The target is an archaeal UPF0033 domain-containing protein.

Target sequence: MRADIVVDARYKSCPGPLIMLFETVKGATSRAFIELLATDPDAVSDVKEWVEAVGHEFLRVDVESDVYAIYVKIR

Starting nanobody sequence: QLQLVESGGGLVQAGGSLRLSCTASGSSRQMGWFRQGPGKEREFVAVIFIKSGYTYYVDSVKGRFTISRDNAKNTLYLQMNSLKSEDTAVYYCAAGATYDGEASVYWGKGTRVTVSS

Predicted complex (target, then binder):
């Protein structure tokens, strides 16, 4: 999947990855695809729980070599 | 399922202060506040991450609102200072939880805040 914006939150503990995502979506245009890279598995739960509540869309998570690629679409 | 009960809403003059409370029936990793103004969609206000104590706010309330939590009482607070008429809304307590195989935010019924000019 090709993302418009890549947020690299690898090796950051929660809540760091979710906060970096929140700051990124403030500046993003509607319909942008965001890839959030994280190594803390709790980041996946954080994004799944909160991204739709704050007005954006959770798409999916891919995992490779202990890295989570979390995909979100700006509405 | 997680149950949330808000209290502390009311009528207050612009420039005034109000403190909201929310008691949760169980654990979550983060809790927060959202609000819905007249004729508007629900919007994010603030969140606190329970383990770290880290807080995050929407820009329009930074410096005026403070989110906090009493872990022993499992109670979330929102201290609202320097209130403006645009803060008029129903305020909802929210908590994230994953443990039914489904990641979701759970909501309280809301408490109404009216800021008169």
């Amino acid at each position: 999947m090709r993302a418009d914006i890549v947020v690299d939150a690898r090796y950051k503990s929660c809540p760091g990855p979710l906060i970096m995502l929140f700051e990124t979506v403030k500046g993003a245009t509607s319909r942008a695809f965001i890839e959030l890279l994280a190594t803390d598995p709790d980041a996946v739960s954080d994004v799944k729980e909160w991204v739709e509540a704050v007005g954006h869309e959770f798409l999916r998570v891919d995992v490779e070599s202990d890295v989570y690629a979390i995909y979100v679409k700006i509405r | 399922q997680l149950q949330l009960v808000e209290s502390g809403g009311g009528l207050v003059q612009a420039g005034g202060s109000l403190r909201l409370s929310c008691t949760a029936s169980g654990s979550s990793r983060q809790m927060g506040w959202f609000r819905q103004g007249p004729g508007k969609e629900r919007e994010f206000v603030a969140v606190i991450f329970i383990k770290s104590g880290y807080t995050y706010y929407v820009d329009s309330v930074k410096g005026r609102f403070t989110i906090s939590r009493d872990n022993a009482k499992n109670t979330l607070y929102l201290q609202m200072n320097s209130l403006k008429s645009e803060d008029t809304a129903v305020y909802y307590c929210a908590a994230g939880a994953t443990y039914d195989g489904e990641a979701s935010v759970y909501w309280g019924k809301g408490t109404r805040v009216t800021v008169s000019s």

All structures and binding effects described here come from computation, not from measurement.

What happens when F49L puts leucine in place of the binder's Phe49, whose ring rests against Pro15, Leu18 and Ile19 of the target?

The design is predicted to bind far worse than the starting nanobody, and the change is dropped. Its position on the target is too uncertain to assign contacts to Leu49. Leucine is still hydrophobic, so this nonpolar patch probably needs the reach or broad face of the ring.

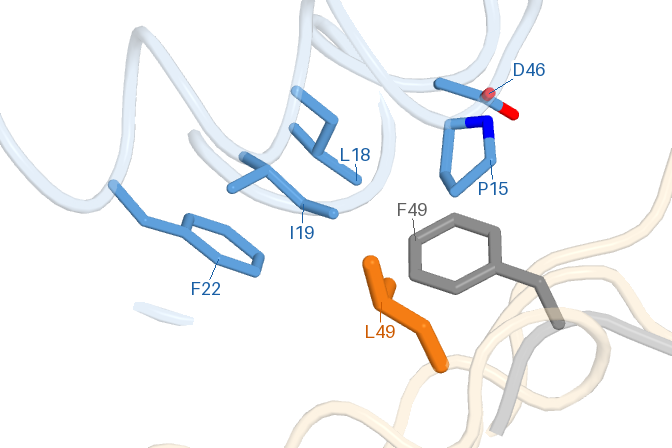
F49L is shown with the old side chain in gray, the new one in orange, and target residues Pro15, Leu18, Ile19, Phe22 and Asp46 in blue. In every panel, a dashed line is a polar contact in that particular model; some don't hold up in repeat predictions, and the text doesn't count them.

The binder's Gln30 hydrogen-bonds to target Asp46 and lies against target Trp50. What does Q30Y do there?

It is predicted to weaken binding, so the starting design stays. Tyr30 touches Asp46 without the hydrogen bond or the Trp50 contact, and the binder shifts. Its Arg29 loses a salt bridge to target Glu49, its Phe34 leaves target Ala53, and its Phe44 trades target Val54 for Phe22. The ring may be too bulky for this spot.

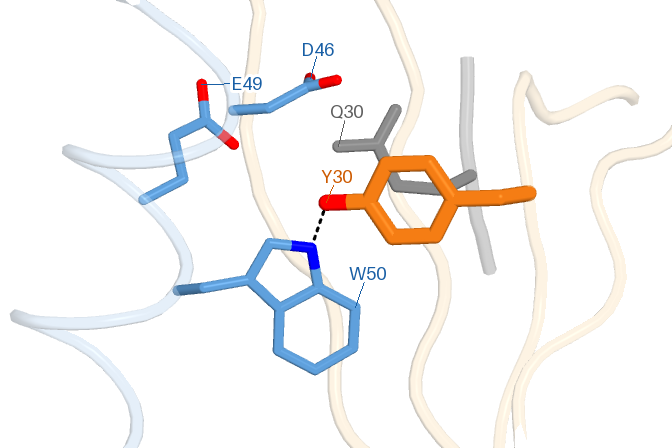
Q30Y is shown beside target Asp46, Glu49 and Trp50.

How does the design fare with G96D, which adds an acidic side chain where the binder's Gly96 only grazes target Glu49 and Trp50?

The predicted effect is strongly negative, and glycine stays. No reliable placement of the binder emerges, so contacts cannot supply a reason. Plausibly there is little room for a side chain, and a negative charge next to Glu49 would add repulsion.

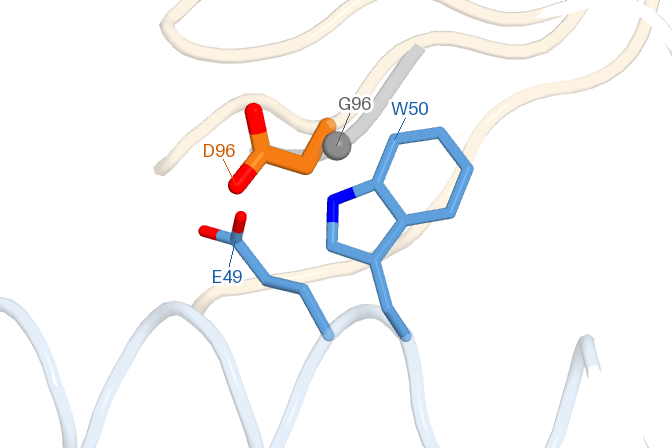
G96D, laid onto the earlier design's pose, appears with target Glu49 and Trp50.

The binder's Thr98 makes a hydrogen bond to target Glu49. What if T98R places a positive charge there?

This design is predicted to bind worse than the start and is set aside. Arg98 hydrogen-bonds to target Ser45 instead of pairing with Glu49. Binder Gln30 also loses its bond to target Asp46, and binder Val105 its contact with target Trp50. Arginine seems too long to use the partner that threonine reaches.

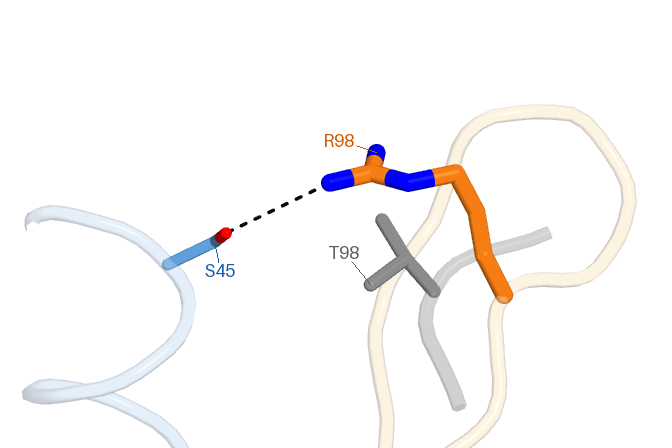
T98R is drawn near target Ser45, with the old binder laid onto the new pose.

What comes of F49R, which swaps the binder's ring against target Pro15, Leu18 and Ile19 for arginine?

The change is predicted to weaken binding and is not kept. The complex cannot be modelled with confidence, which leaves the arginine's contacts unknown. A flexible, charged side chain is probably a poor substitute for an aromatic ring on a nonpolar surface.

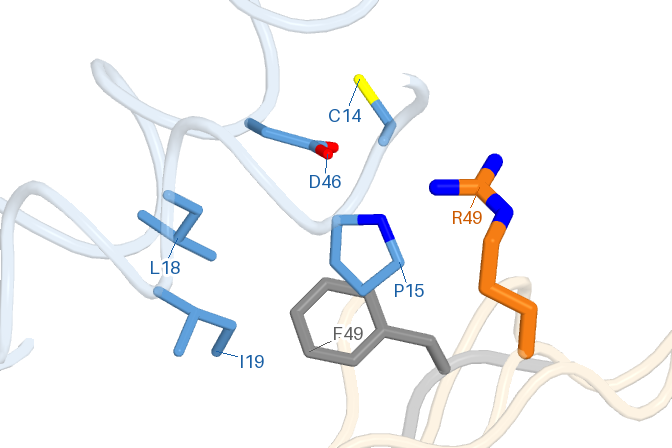
F49R is shown among target Cys14, Pro15, Leu18, Ile19 and Asp46.

The binder's Val47 sits against target Trp50. What is the effect of lengthening it with V47L?

The modelled interface improves, and this becomes the best design so far, with Leu47 carried forward. Leucine touches the same tryptophan, while binder Tyr56 loses a hydrogen bond to target Lys26, so the contacts alone do not explain the gain. The longer hydrophobic side chain may fill the space beside Trp50 more snugly.

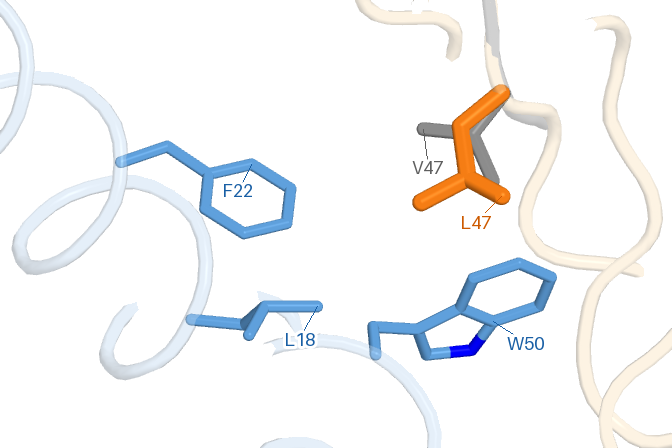
V47L appears with target Leu18, Phe22 and Trp50.

The binder's Tyr56 lies across target Ile19, Phe22 and Glu23 and hydrogen-bonds to that glutamate. How does Y56V compare?

It is predicted to bind far worse than the best design so far, so tyrosine stays. Val56 scarcely reaches Phe22. Binder Leu47 picks up contact with that residue, but binder Tyr54 loses target Pro15. Valine is probably too short to span this stretch of target helix, and it has no hydroxyl to offer Glu23.

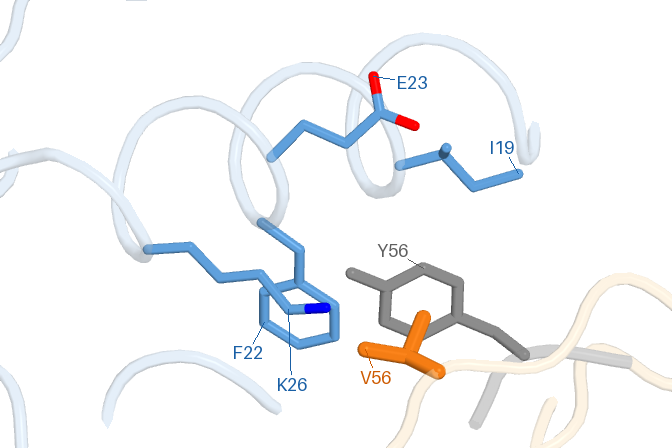
Y56V is shown with target Ile19, Phe22, Glu23 and Lys26.

What does A97N do at a position where the binder's Ala97 makes only glancing contact with target Glu49?

The modelled interface deteriorates sharply, and alanine is retained. Asn97 gains a backbone hydrogen bond with Glu49, but binder Arg29 loses its salt bridge to that residue and binder Gln30 its bond to target Asp46. The larger side chain may unsettle neighboring polar contacts worth more than the new one.

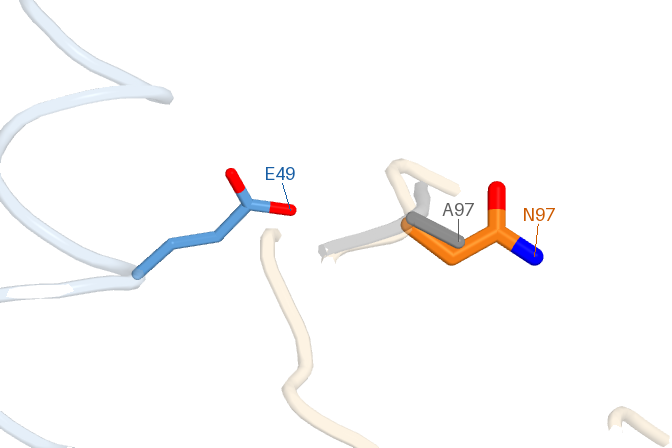
A97N is shown next to target Glu49.

In the best design so far, the binder's Gln30 hydrogen-bonds to target Asp46 and Trp50 and leans on the tryptophan. What follows from shortening it with Q30S?

The design is predicted to bind far better and becomes the best so far, carrying both Ser30 and Leu47 forward. Serine keeps the hydrogen bond and close contact with Trp50 but gives up the bond to Asp46. No added contact accounts for the gain. A small side chain may fit with less strain and lose less freedom on binding, which would agree with the result for bulky tyrosine.

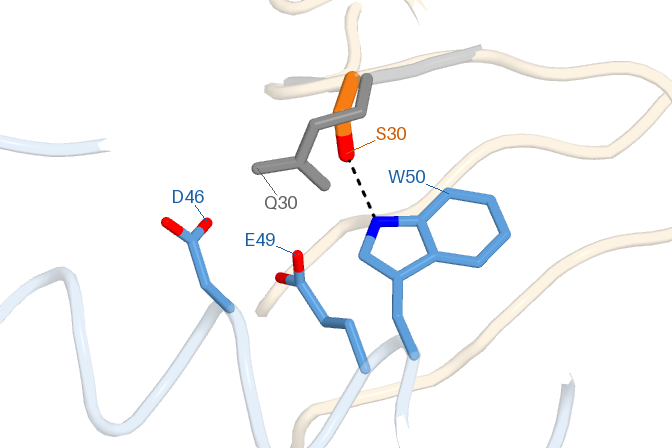
Q30S appears beside target Asp46, Glu49 and Trp50.

With Ser30 and Leu47 in the binder, its Phe49 contacts target Pro15 and Leu18. How does F49R fare in this setting?

The predicted effect is strongly negative, and phenylalanine stays. Arg49 still touches Pro15 and forms a salt bridge with target Asp46, but loses Leu18. Other contacts rearrange, with binder Phe44 moving from target Val54 to Phe22. The new ion pair apparently cannot repay the loss of the ring, which leucine also failed to replace.

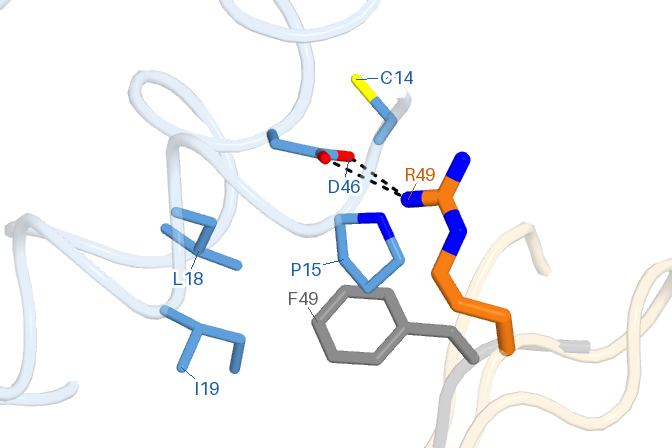
F49R is drawn with target Cys14, Pro15, Leu18, Ile19 and Asp46.

The binder's Ala103 rests against target Lys48 and Glu49. What if A103P puts a rigid proline in this loop?

Predicted binding is about the same, and the change is not adopted. Pro103 keeps those contacts and also reaches target Ser45. The loop seems to accommodate proline, while the extra contact adds little.

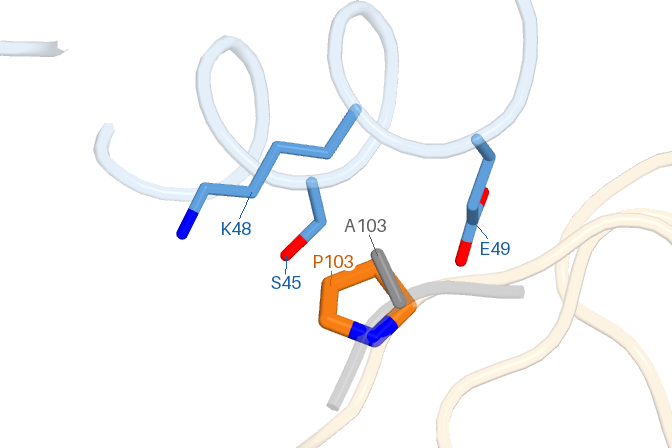
A103P is shown with target Ser45, Lys48 and Glu49.

How does the interface respond to V105N, which replaces the binder's valine against target Glu49 and Trp50 with a polar residue?

The change is predicted to weaken binding greatly and is discarded. Asn105 finds no lasting partner on the target. Binder Ser30 and Phe49 gain contacts, but binder Arg29, Phe34 and Tyr56 lose theirs with target Glu49, Val54 and Ile19, respectively. An amide is costly to pull out of water and probably suits the space beside Trp50 less than valine does.

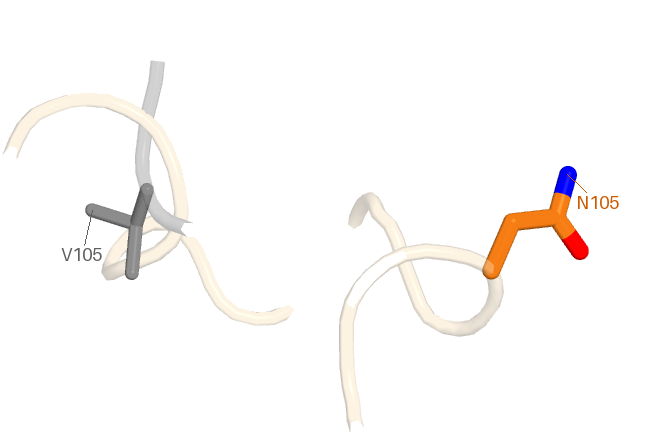
V105N is shown with the old binder laid onto the new pose and no target residue near enough to draw.

The binder's Ser52 just brushes target Pro15. What does the longer side chain of S52Q bring?

The predicted effect is neutral, so serine stays. Gln52 settles against Pro15 and hydrogen-bonds to the backbone of target Cys14, while binder Arg29 loses contact with target Asp42. These shifts may cancel, or contacts at this edge of the site may simply count for little.

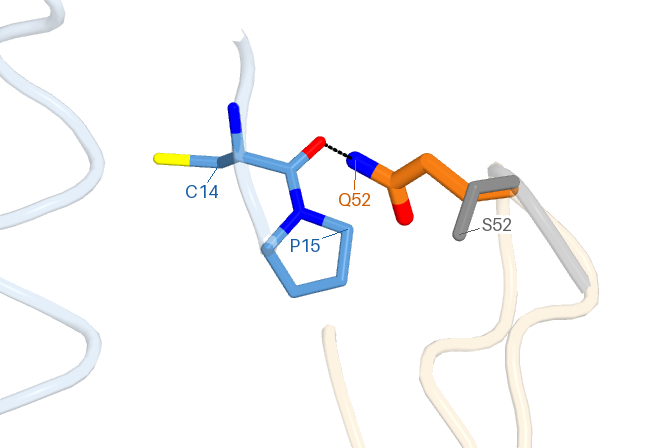
S52Q appears beside target Cys14 and Pro15.

What happens when Y56F removes the hydroxyl from the binder's Tyr56, which covers target Ile19, Phe22 and Glu23 and hydrogen-bonds to Glu23?

The design is predicted to bind worse than the best so far and is not kept. Phe56 covers the same residues but cannot make the hydrogen bond, and binder Arg29 slips away from target Asp42. Since the ring's contacts survive, the hydroxyl itself probably contributes.

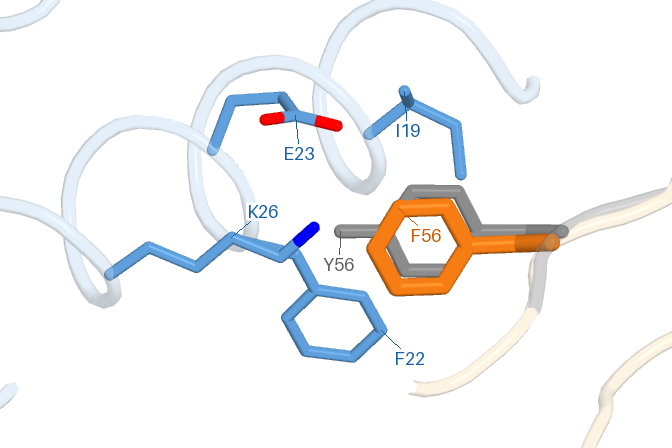
Y56F is drawn with target Ile19, Phe22, Glu23 and Lys26.

And Y56N, which puts a small amide in place of that same binder ring on target Ile19, Phe22 and Glu23?

The modelled interface deteriorates severely, and tyrosine remains. Asn56 only skims Phe22 and makes no bond to Glu23. A polar group seems to be of little use here without a ring to cover the surface and carry it within reach.

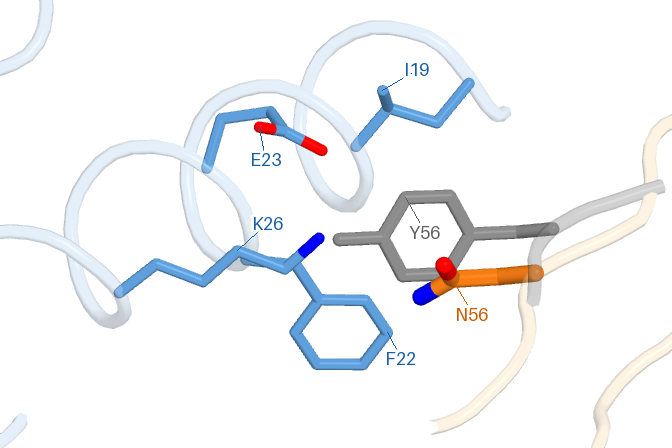
Y56N is shown near target Ile19, Phe22, Glu23 and Lys26.

The binder's Gly96 has only faint contact with target Glu49 and Trp50. What does adding a ring through G96F do?

It is predicted to weaken binding greatly, so glycine is kept. Phe96 presses against target Asp46, Glu49 and Trp50, and binder Leu47 gains target Phe22. However, binder Arg29 loses its salt bridge to Glu49, and binder Tyr56 loses its contact with target Ile19 and its bond to target Glu23. Together with G96D, this suggests that a side chain here pushes the binder out of its seat.

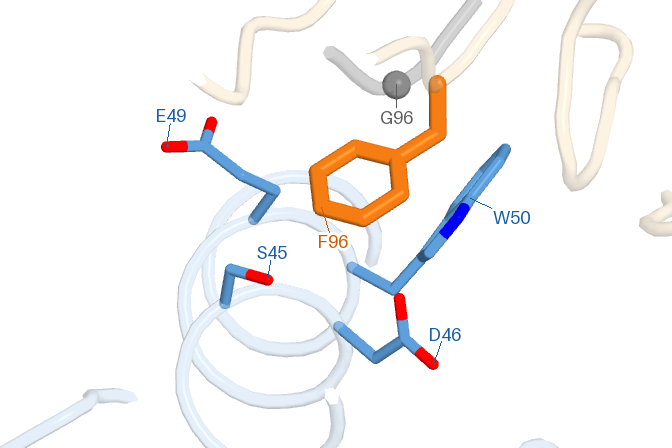
G96F appears among target Ser45, Asp46, Glu49 and Trp50.

How does Y56L fare, with leucine taking over from the binder tyrosine that spans target Ile19, Phe22 and Glu23?

The predicted effect is negative, and the change is dropped. Leu56 holds only Phe22, and binder Ser30 and Phe34 both lose target Trp50. New contacts appear elsewhere, including a salt bridge from binder Glu41 to target Arg75, but evidently do not compensate. Leucine and phenylalanine may cost less than valine or asparagine because they still lie firmly against Phe22.

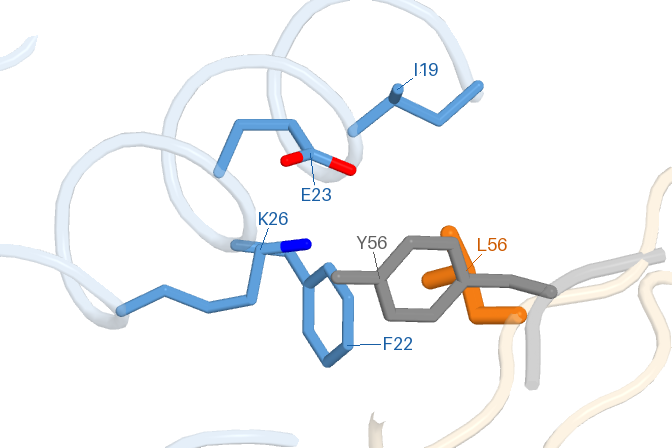
Y56L is shown beside target Ile19, Phe22, Glu23 and Lys26.

What if S52I makes the binder's Ser52, which hardly reaches target Pro15, hydrophobic?

The modelled interface is about as good as before, and the best design so far stands. Ile52 makes fuller contact with Pro15, while binder Arg29 loses target Asp42. With glutamine and isoleucine giving similar results, this position appears tolerant of quite different chemistry.

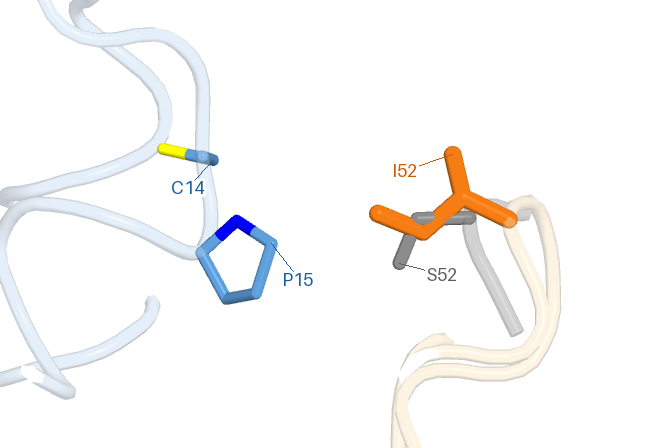
S52I is drawn next to target Cys14 and Pro15.

The binder's Ser30 nestles against target Trp50 and hydrogen-bonds to it. What does S30R do, with target Asp46 and Glu49 nearby?

The design is predicted to bind far worse, and serine stays. No dependable arrangement of the complex is found, so the arginine's contacts are unknown. Size probably outweighs charge attraction here, since serine does better than glutamine, while the larger tyrosine and arginine each lose ground.

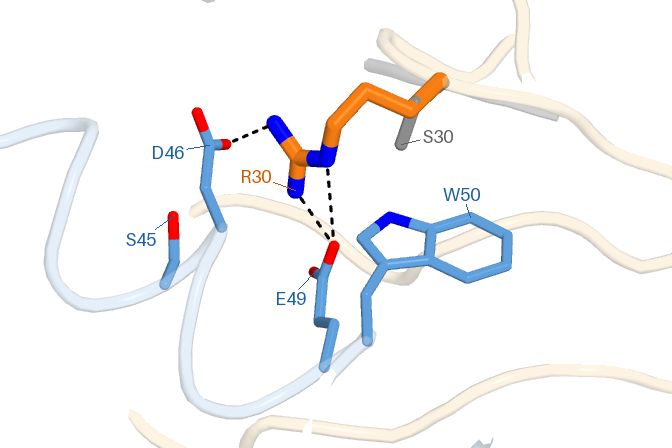
S30R appears with target Ser45, Asp46, Glu49 and Trp50.

Which design comes out best overall?

It is the nanobody carrying Q30S and V47L. It is predicted to bind far better than the start, and its interface is modelled with confidence.

Final nanobody sequence: QLQLVESGGGLVQAGGSLRLSCTASGSSRSMGWFRQGPGKEREFVALIFIKSGYTYYVDSVKGRFTISRDNAKNTLYLQMNSLKSEDTAVYYCAAGATYDGEASVYWGKGTRVTVSS

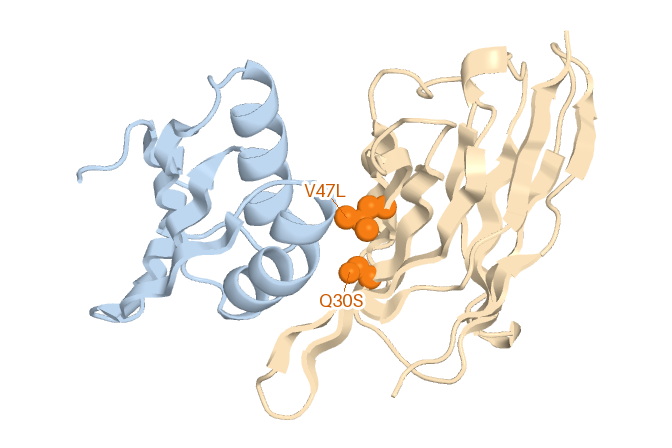
The whole final complex is shown with the target in pale blue, the binder in pale orange, and the side chains changed by Q30S and V47L as orange spheres.

What does this target want from a binder?

The predictions favor a close, mostly hydrophobic fit around target Trp50, Ala53 and Val54, supplied by binder Phe34, Phe44, Leu47, Ala94, Val105 and Trp107. In the binder, leucine is preferred to valine at 47 and valine to asparagine at 105, with a small hydrogen-bonding serine at 30 and glycine at 96.

They also favor aromatic rings on the neighboring surface: binder Phe49 on target Pro15 and Leu18, and binder Tyr56 across target Ile19 and Phe22, with a hydrogen bond to target Glu23. Polar contacts complete the modelled interface, joining binder Arg29 to target Asp46 and Glu49, binder Thr98 to Glu49, and binder Asp59 to target Lys26. Binder positions 52 and 103 accept the changes tried without predicted benefit.

The predictions argue against bulk at binder positions 30 and 96, asparagine at 97 or 105, arginine at 98, and loss of the ring at 49 or 56. They give no support for adding arginine merely because acidic target residues are near, or for gaining a contact at the cost of the surrounding fit.